Mutating a minibinder against a globin-sensor domain

The target is a globin-sensor domain-containing protein from Thermodesulfobacteriota. The site is mostly helical and rich in charged and polar residues, with leucines and aromatic rings among them.

Target sequence: MTIKPNDFDISNLDSEMAADRHCSNLLKQFHQQLLKEEIDTLEAGQLAHGADYFLRDFIIADRRQNIFKIDPVHIKQFAGHWYIIKNLEPNIKELATILQGVAVFYSYLLQLNCIEQTRHDQIISATAELNFYQQRIDQFWDICDDGYHAWRGACPLPSID

The starting binder has 75 residues: MMTDEERYIEYIERRRGRRRLQRMLIKLAKEANPEMRDFLIEIAKEAKKEMKADGDDDDDDDFDYLSVLLAALRQ

The binder's first helix runs past the target's Met17, Asp57, His49 and Leu42. An acidic binder loop lies near the target's Ser24 and Lys28, and the third helix lies against its Ala48, His31 and Thr41. All structures and outcomes here are computed, and none comes from an experiment. Each step makes one mutation in the baseline, the best design so far.

Step 1 is Y65F, and the prediction is a large impairment. The binder's Tyr65, in the third helix, rests against the target's Ala48, His49 and Asp52, hydrogen bonding to the Ala48 backbone and to Asp52. Phenylalanine keeps the packing but loses the bonds. The mutation removes only a hydroxyl, so that group appears to be an important anchor.

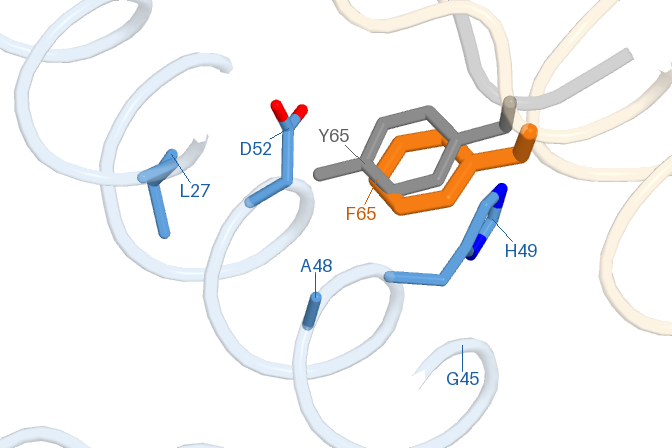
Y65F near the target's Ala48, His49 and Asp52, with the old side chain in gray, the new one in orange and target residues in blue. Each close-up shows one of several predicted models, with close polar atoms joined by dashes; the text follows the consensus of the predictions, so the two can differ.

Step 2 is A29L, and the call is that predicted binding is sharply down. The binder's Ala29, in the first helix, sits against the target's Leu42, while leucine finds no lasting contact. The salt bridge from binder Lys30 to target Glu43 also goes, as does the backbone hydrogen bond from binder Phe63 to target Ser24. The larger side chain probably does not fit and disturbs the interface around it.

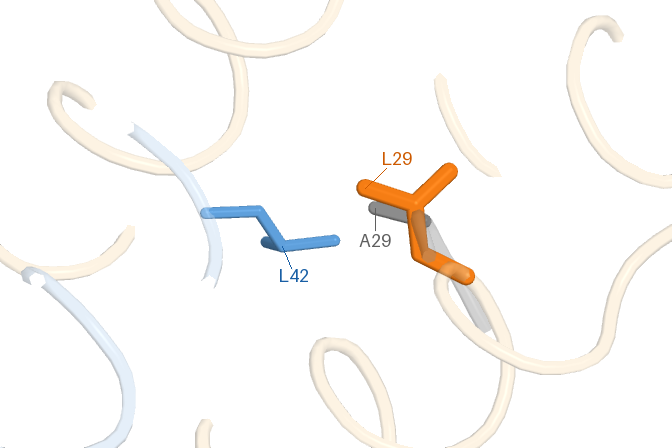
A29L beside the target's Leu42.

In step 3, with F63G, modelled binding suffers badly. The binder's Phe63 reaches from the loop to the target's Leu27, Lys28 and His31, while its backbone bonds to Ser24. With glycine, the binder cannot be placed reliably on the target. Losing the ring and loosening the loop could both contribute.

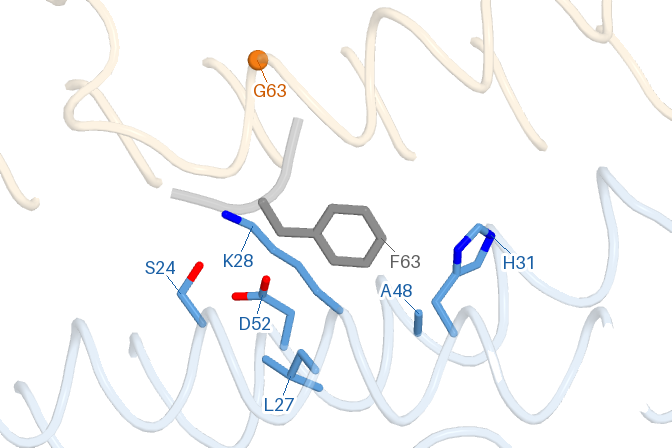
F63G laid onto the earlier design's pose, with the target's Ser24, Leu27, Lys28 and His31.

The Y65A variant of step 4, set against the baseline, is predicted to be a far weaker binder. Alanine has neither the hydroxyl nor the ring that lies against the target's Ala48, His49 and Asp52, and no convincing bound arrangement emerges. This agrees with Tyr65 serving as an anchor.

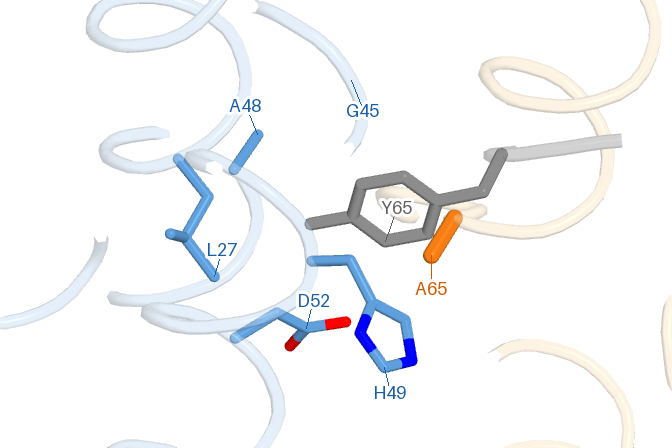
Y65A near the target's Ala48, His49 and Asp52.

Step 5 is R15T, a probable wash in the prediction. The binder's Arg15, in the first helix, forms salt bridges with the target's Asp20 and Asp57 and bonds to the backbone of Arg56, despite their like charges. Threonine instead touches the target's His49, with the binder docked differently. The tie therefore says little about whether Arg15 is dispensable in the original arrangement, and the baseline keeps it.

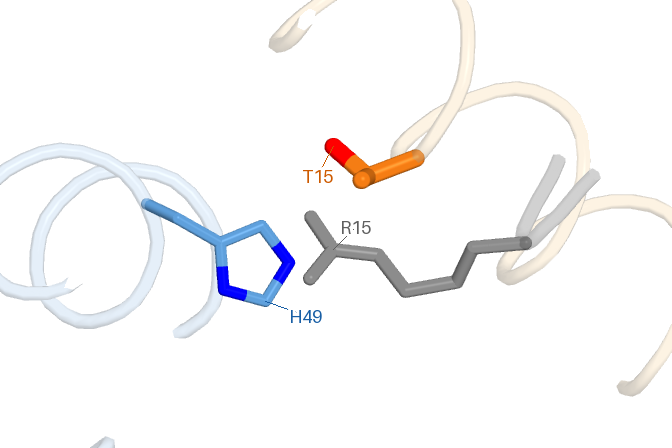
R15T by the target's His49, with the old binder laid onto the new pose.

For F63E, step 6, computed binding is far down. A carboxylate replaces the ring that lies on the target's Leu27, Lys28 and His31, and the model finds no dependable docking. Although Lys28 might seem a partner for glutamate, this result and F63G together suggest that the spot needs a large nonpolar surface.

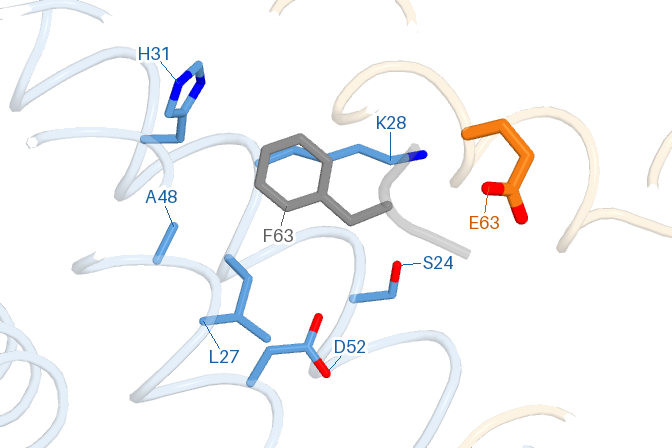
F63E laid onto the earlier design's pose, with the target's Ser24, Leu27, Lys28 and His31.

With A72V in step 7, predicted binding suffers heavily. The binder's Ala72, in the third helix, fits against the target's Thr41 and Leu42. Valine leaves the binder's placement uncertain, so there are no new contacts to read. Its branched side chain may be too bulky here, and it also suits a helix less well.

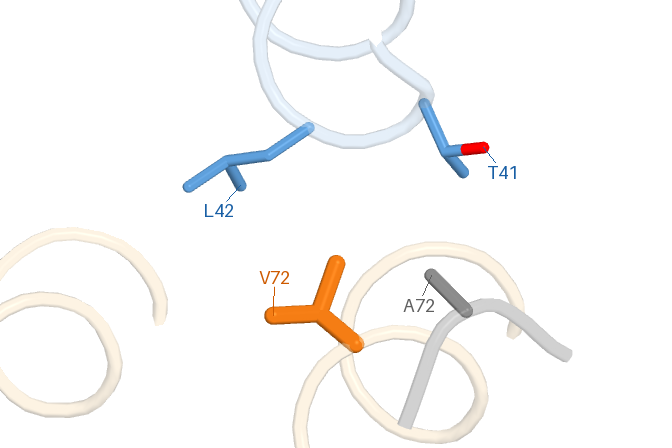
A72V beside the target's Thr41 and Leu42.

Step 8 gives the Q22R variant, expected to bind much more weakly than the baseline. The binder's Gln22, in the first helix, lies against the target's His49 and hydrogen bonds to it. Arginine yields no trustworthy complex. A longer, charged side chain may be unable to reproduce that close fit, particularly with the binder's Arg19 and Arg23 already around the same histidine.

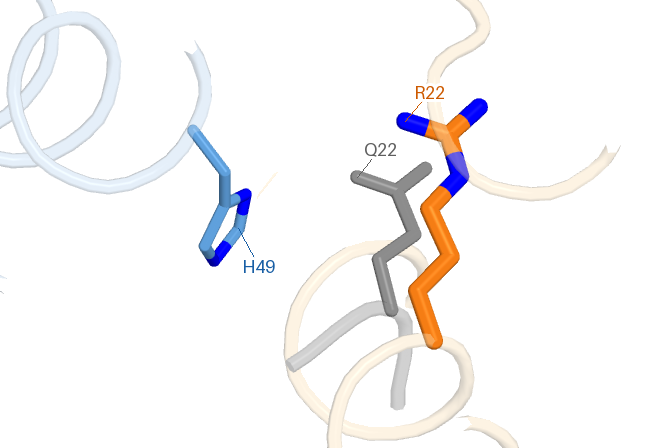
Q22R beside the target's His49.

Step 9 is K30L, and the prediction is an improvement. The binder's Lys30, in the first helix, touches the target's Leu42, forms a salt bridge with Glu43 and hydrogen bonds to Gln46. Leucine gives up the polar links and packs against Leu42 and Gln46. Elsewhere, binder Arg19 gains contact with target Tyr53 and a salt bridge to Asp57, and binder Phe63 reaches target Ala48. Nonpolar cover for Leu42 seems worth more than the lysine's bonds. K30L enters the baseline.

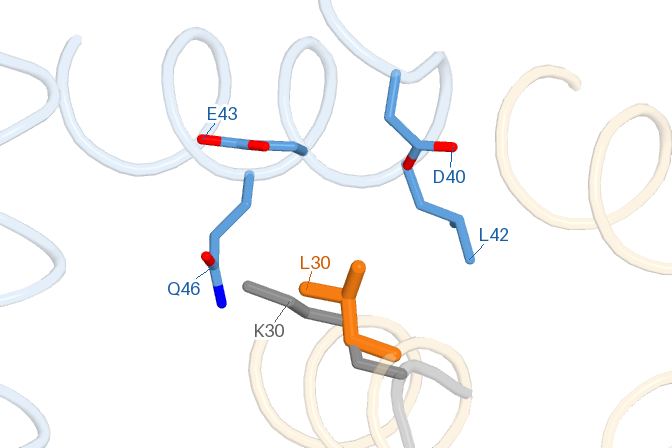
K30L among the target's Asp40, Leu42, Glu43 and Gln46.

The call for I26F, step 10, is that modelled binding is up. The binder's Ile26, one helical turn before Leu30, contacts the target's Gln46 and His49, whereas phenylalanine lies over Gly45 and Gln46. Glycine has no side chain, so it plausibly leaves a shallow space on the target helix that a flat ring can cover. The baseline now carries I26F and K30L.

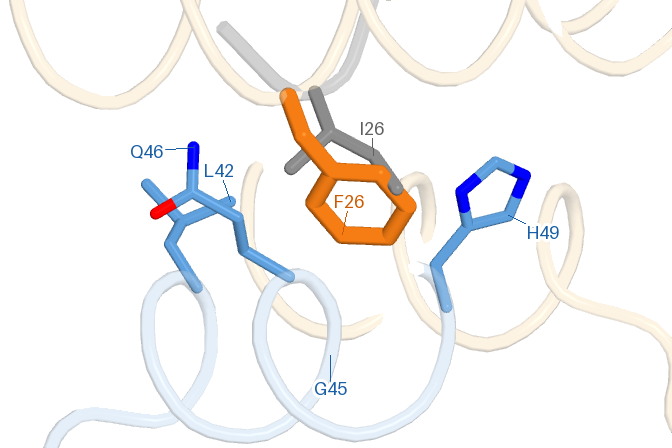
I26F among the target's Leu42, Gly45, Gln46 and His49.

In step 11, with D62L, computed binding suffers severely. The binder's loop residue Asp62 forms a salt bridge with the target's Arg56. Leucine touches the target's His49 instead, and the binder shifts. Despite some new packing, binder Tyr8 loses its hold on target Glu16, and binder Arg15 no longer rests on Arg56. The salt bridge probably helps hold the loop and first helix in register.

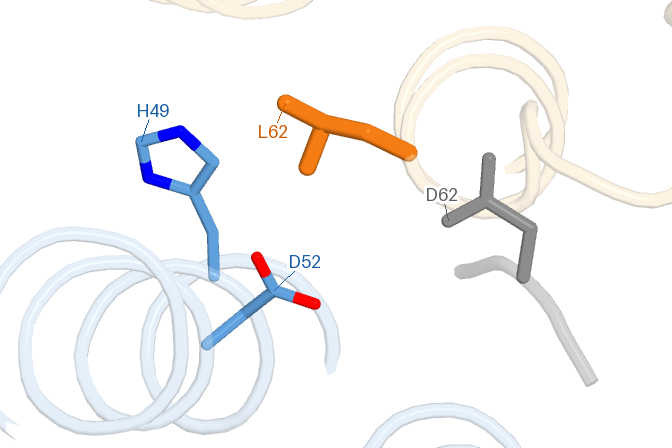
D62L near the target's His49 and Asp52, with the old binder laid onto the new pose.

The R19F variant of step 12 is predicted to bind about as well as the baseline. The binder's Arg19, in the first helix, lies on the target's His49, Asp52 and Tyr53, with salt bridges to Asp52 and Asp57. Phenylalanine keeps the packing without the bridges. Binder Arg16 picks up a salt bridge to Asp57, although it and Arg15 lose hydrogen bonds to the target backbone. That exchange, with relief from the like charge of target Arg56, may even things out. Arg19 stays.

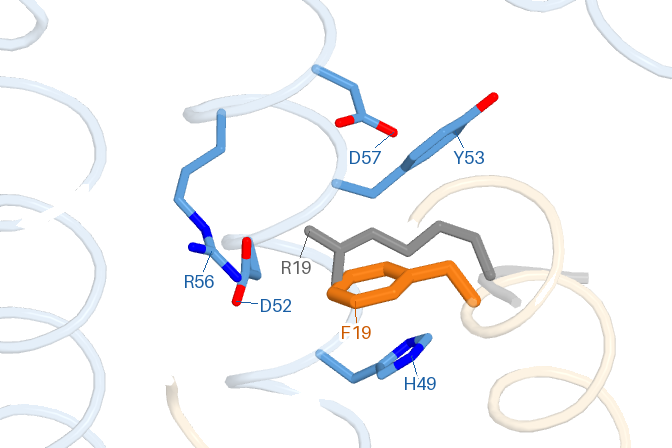
R19F among the target's His49, Asp52, Tyr53, Arg56 and Asp57.

Step 13 is Y65P, with a large impairment predicted. Proline still touches the target's His49 and Asp52, but loses Ala48 and the tyrosine's hydrogen bonds. Farther off, binder Tyr8 and Arg16 lose contacts with target Glu16 and Asp57. Proline may also strain the third helix, but the missing hydroxyl is the likely common cause across all the substitutions at this position.

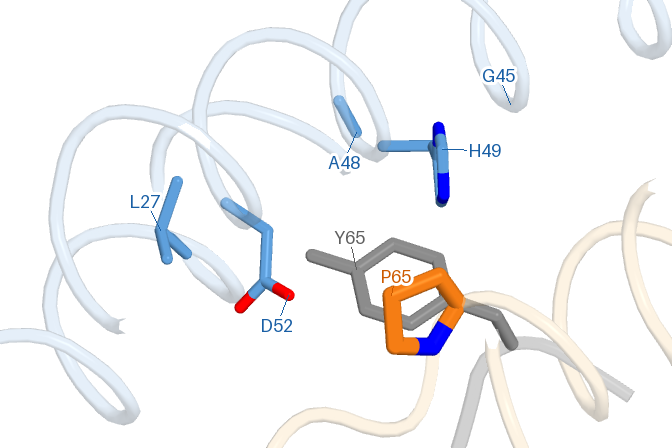
Y65P near the target's Ala48, His49 and Asp52.

For V68H, step 14, expected binding is down. The binder's Val68, in the third helix, leans on the target's His31. Histidine keeps that contact and adds hydrogen bonds to His31 and the Thr41 backbone, while binder Phe63 loses touch with target Leu27. The new bonds apparently do not repay the cost of fitting a larger polar ring and disturbing the packing nearby.

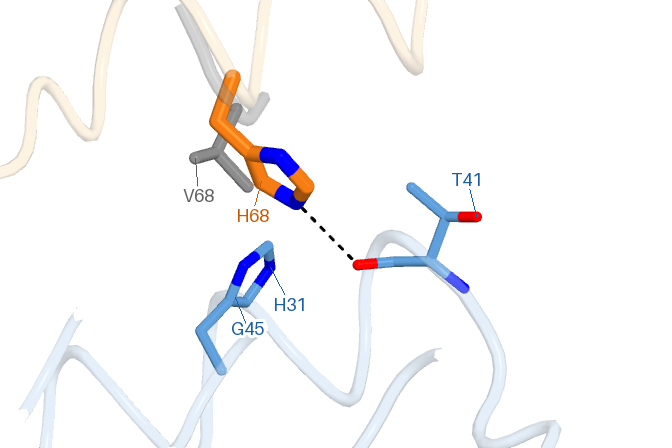
V68H with the target's His31, Thr41 and Gly45.

With R20E in step 15, modelled binding is essentially unaffected. The binder's Arg20, in the first helix, only grazes the target's Lys86 and Asn87. Glutamate reverses the charge and hydrogen bonds to the backbone of the target's Leu88. At the rim of the interface, competition from water probably leaves such a bond little value. The mutation is not kept.

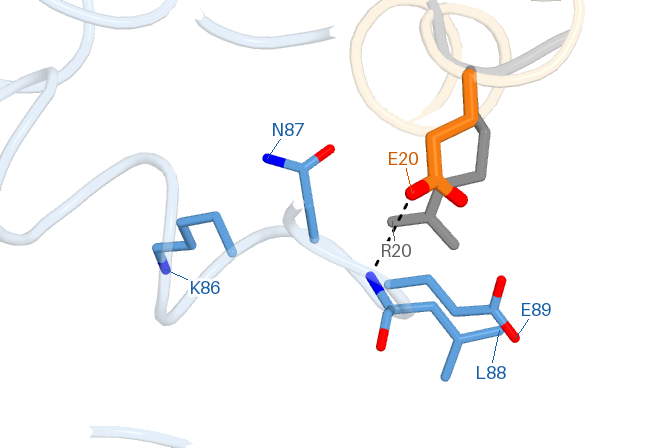
R20E near the target's Lys86, Asn87, Leu88 and Glu89.

The R20Q variant of step 16 is likewise a match for the baseline in predicted binding. Glutamine trades the arginine's faint contacts for a light brush against the target's Leu88. Positive, negative and neutral side chains fare alike, which suggests that this position contributes little. Arg20 remains.

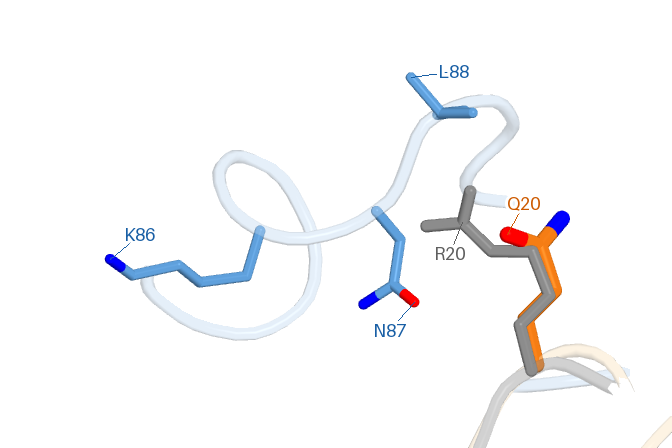
R20Q near the target's Lys86, Asn87 and Leu88.

Step 17 is I12Y, and the computed outcome is a large impairment. The binder's Ile12, in the first helix, hardly reaches the target's Ala61. Tyrosine presses against the target's Asp20, while binder Arg15 loses its salt bridge to Asp57 and its packing and backbone bond with Arg56. The ring seems to crowd the arginine, so even a residue with little contact of its own can matter.

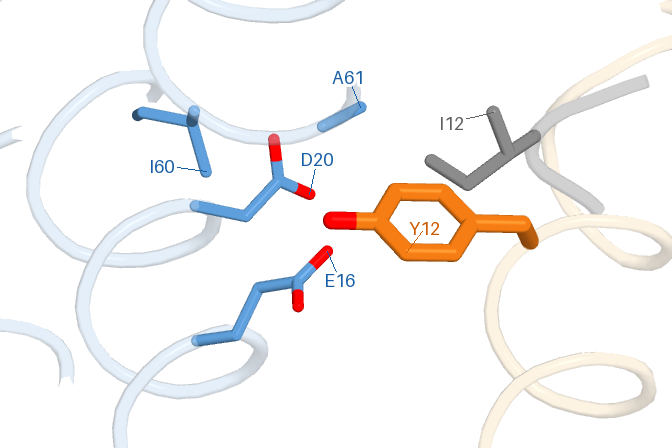
I12Y among the target's Glu16, Asp20, Ile60 and Ala61.

The best design overall carries I26F and K30L. It is predicted to bind far better than the starting binder, and its interface is modelled with confidence.

Final sequence: MMTDEERYIEYIERRRGRRRLQRMLFKLALEANPEMRDFLIEIAKEAKKEMKADGDDDDDDDFDYLSVLLAALRQ

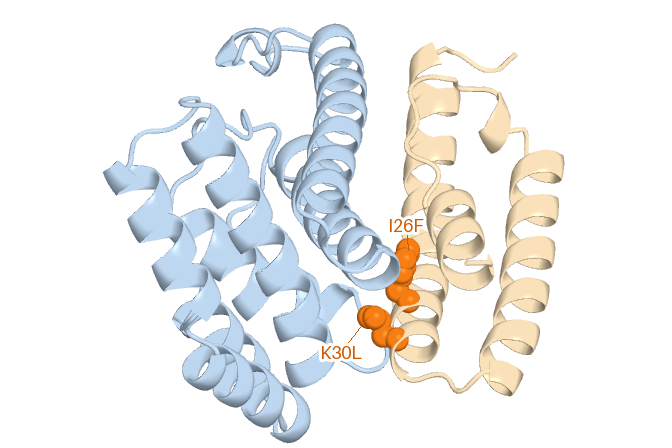
The final complex, with the target in pale blue, the binder in pale orange and the side chains that differ from the start as orange spheres.

Against this target, the predictions favor nonpolar cover for its Leu42, Gly45 and Gln46, supplied by the binder's Leu30 and Phe26, with small alanines at binder positions 29 and 72 where the helices approach Leu42. They favor a tyrosine at 65 for its bonds to the target's Ala48 backbone and Asp52, and a phenylalanine at 63 against Leu27, Lys28 and His31. The binder's Gln22 suits the target's His49, its Asp62 suits Arg56, and its compact Val68 suits His31.

There is more freedom elsewhere in the predictions. Binder position 20 tolerates either charge or none, 19 accepts arginine or phenylalanine, and 15 accepts threonine, though with a different docking. The changes to avoid are added bulk at 12, 29 or 72, arginine at 22, loss of the acid at 62, the ring at 63 or the hydroxyl at 65, and new hydrogen bonds that come at the expense of neighboring packing, as at 68.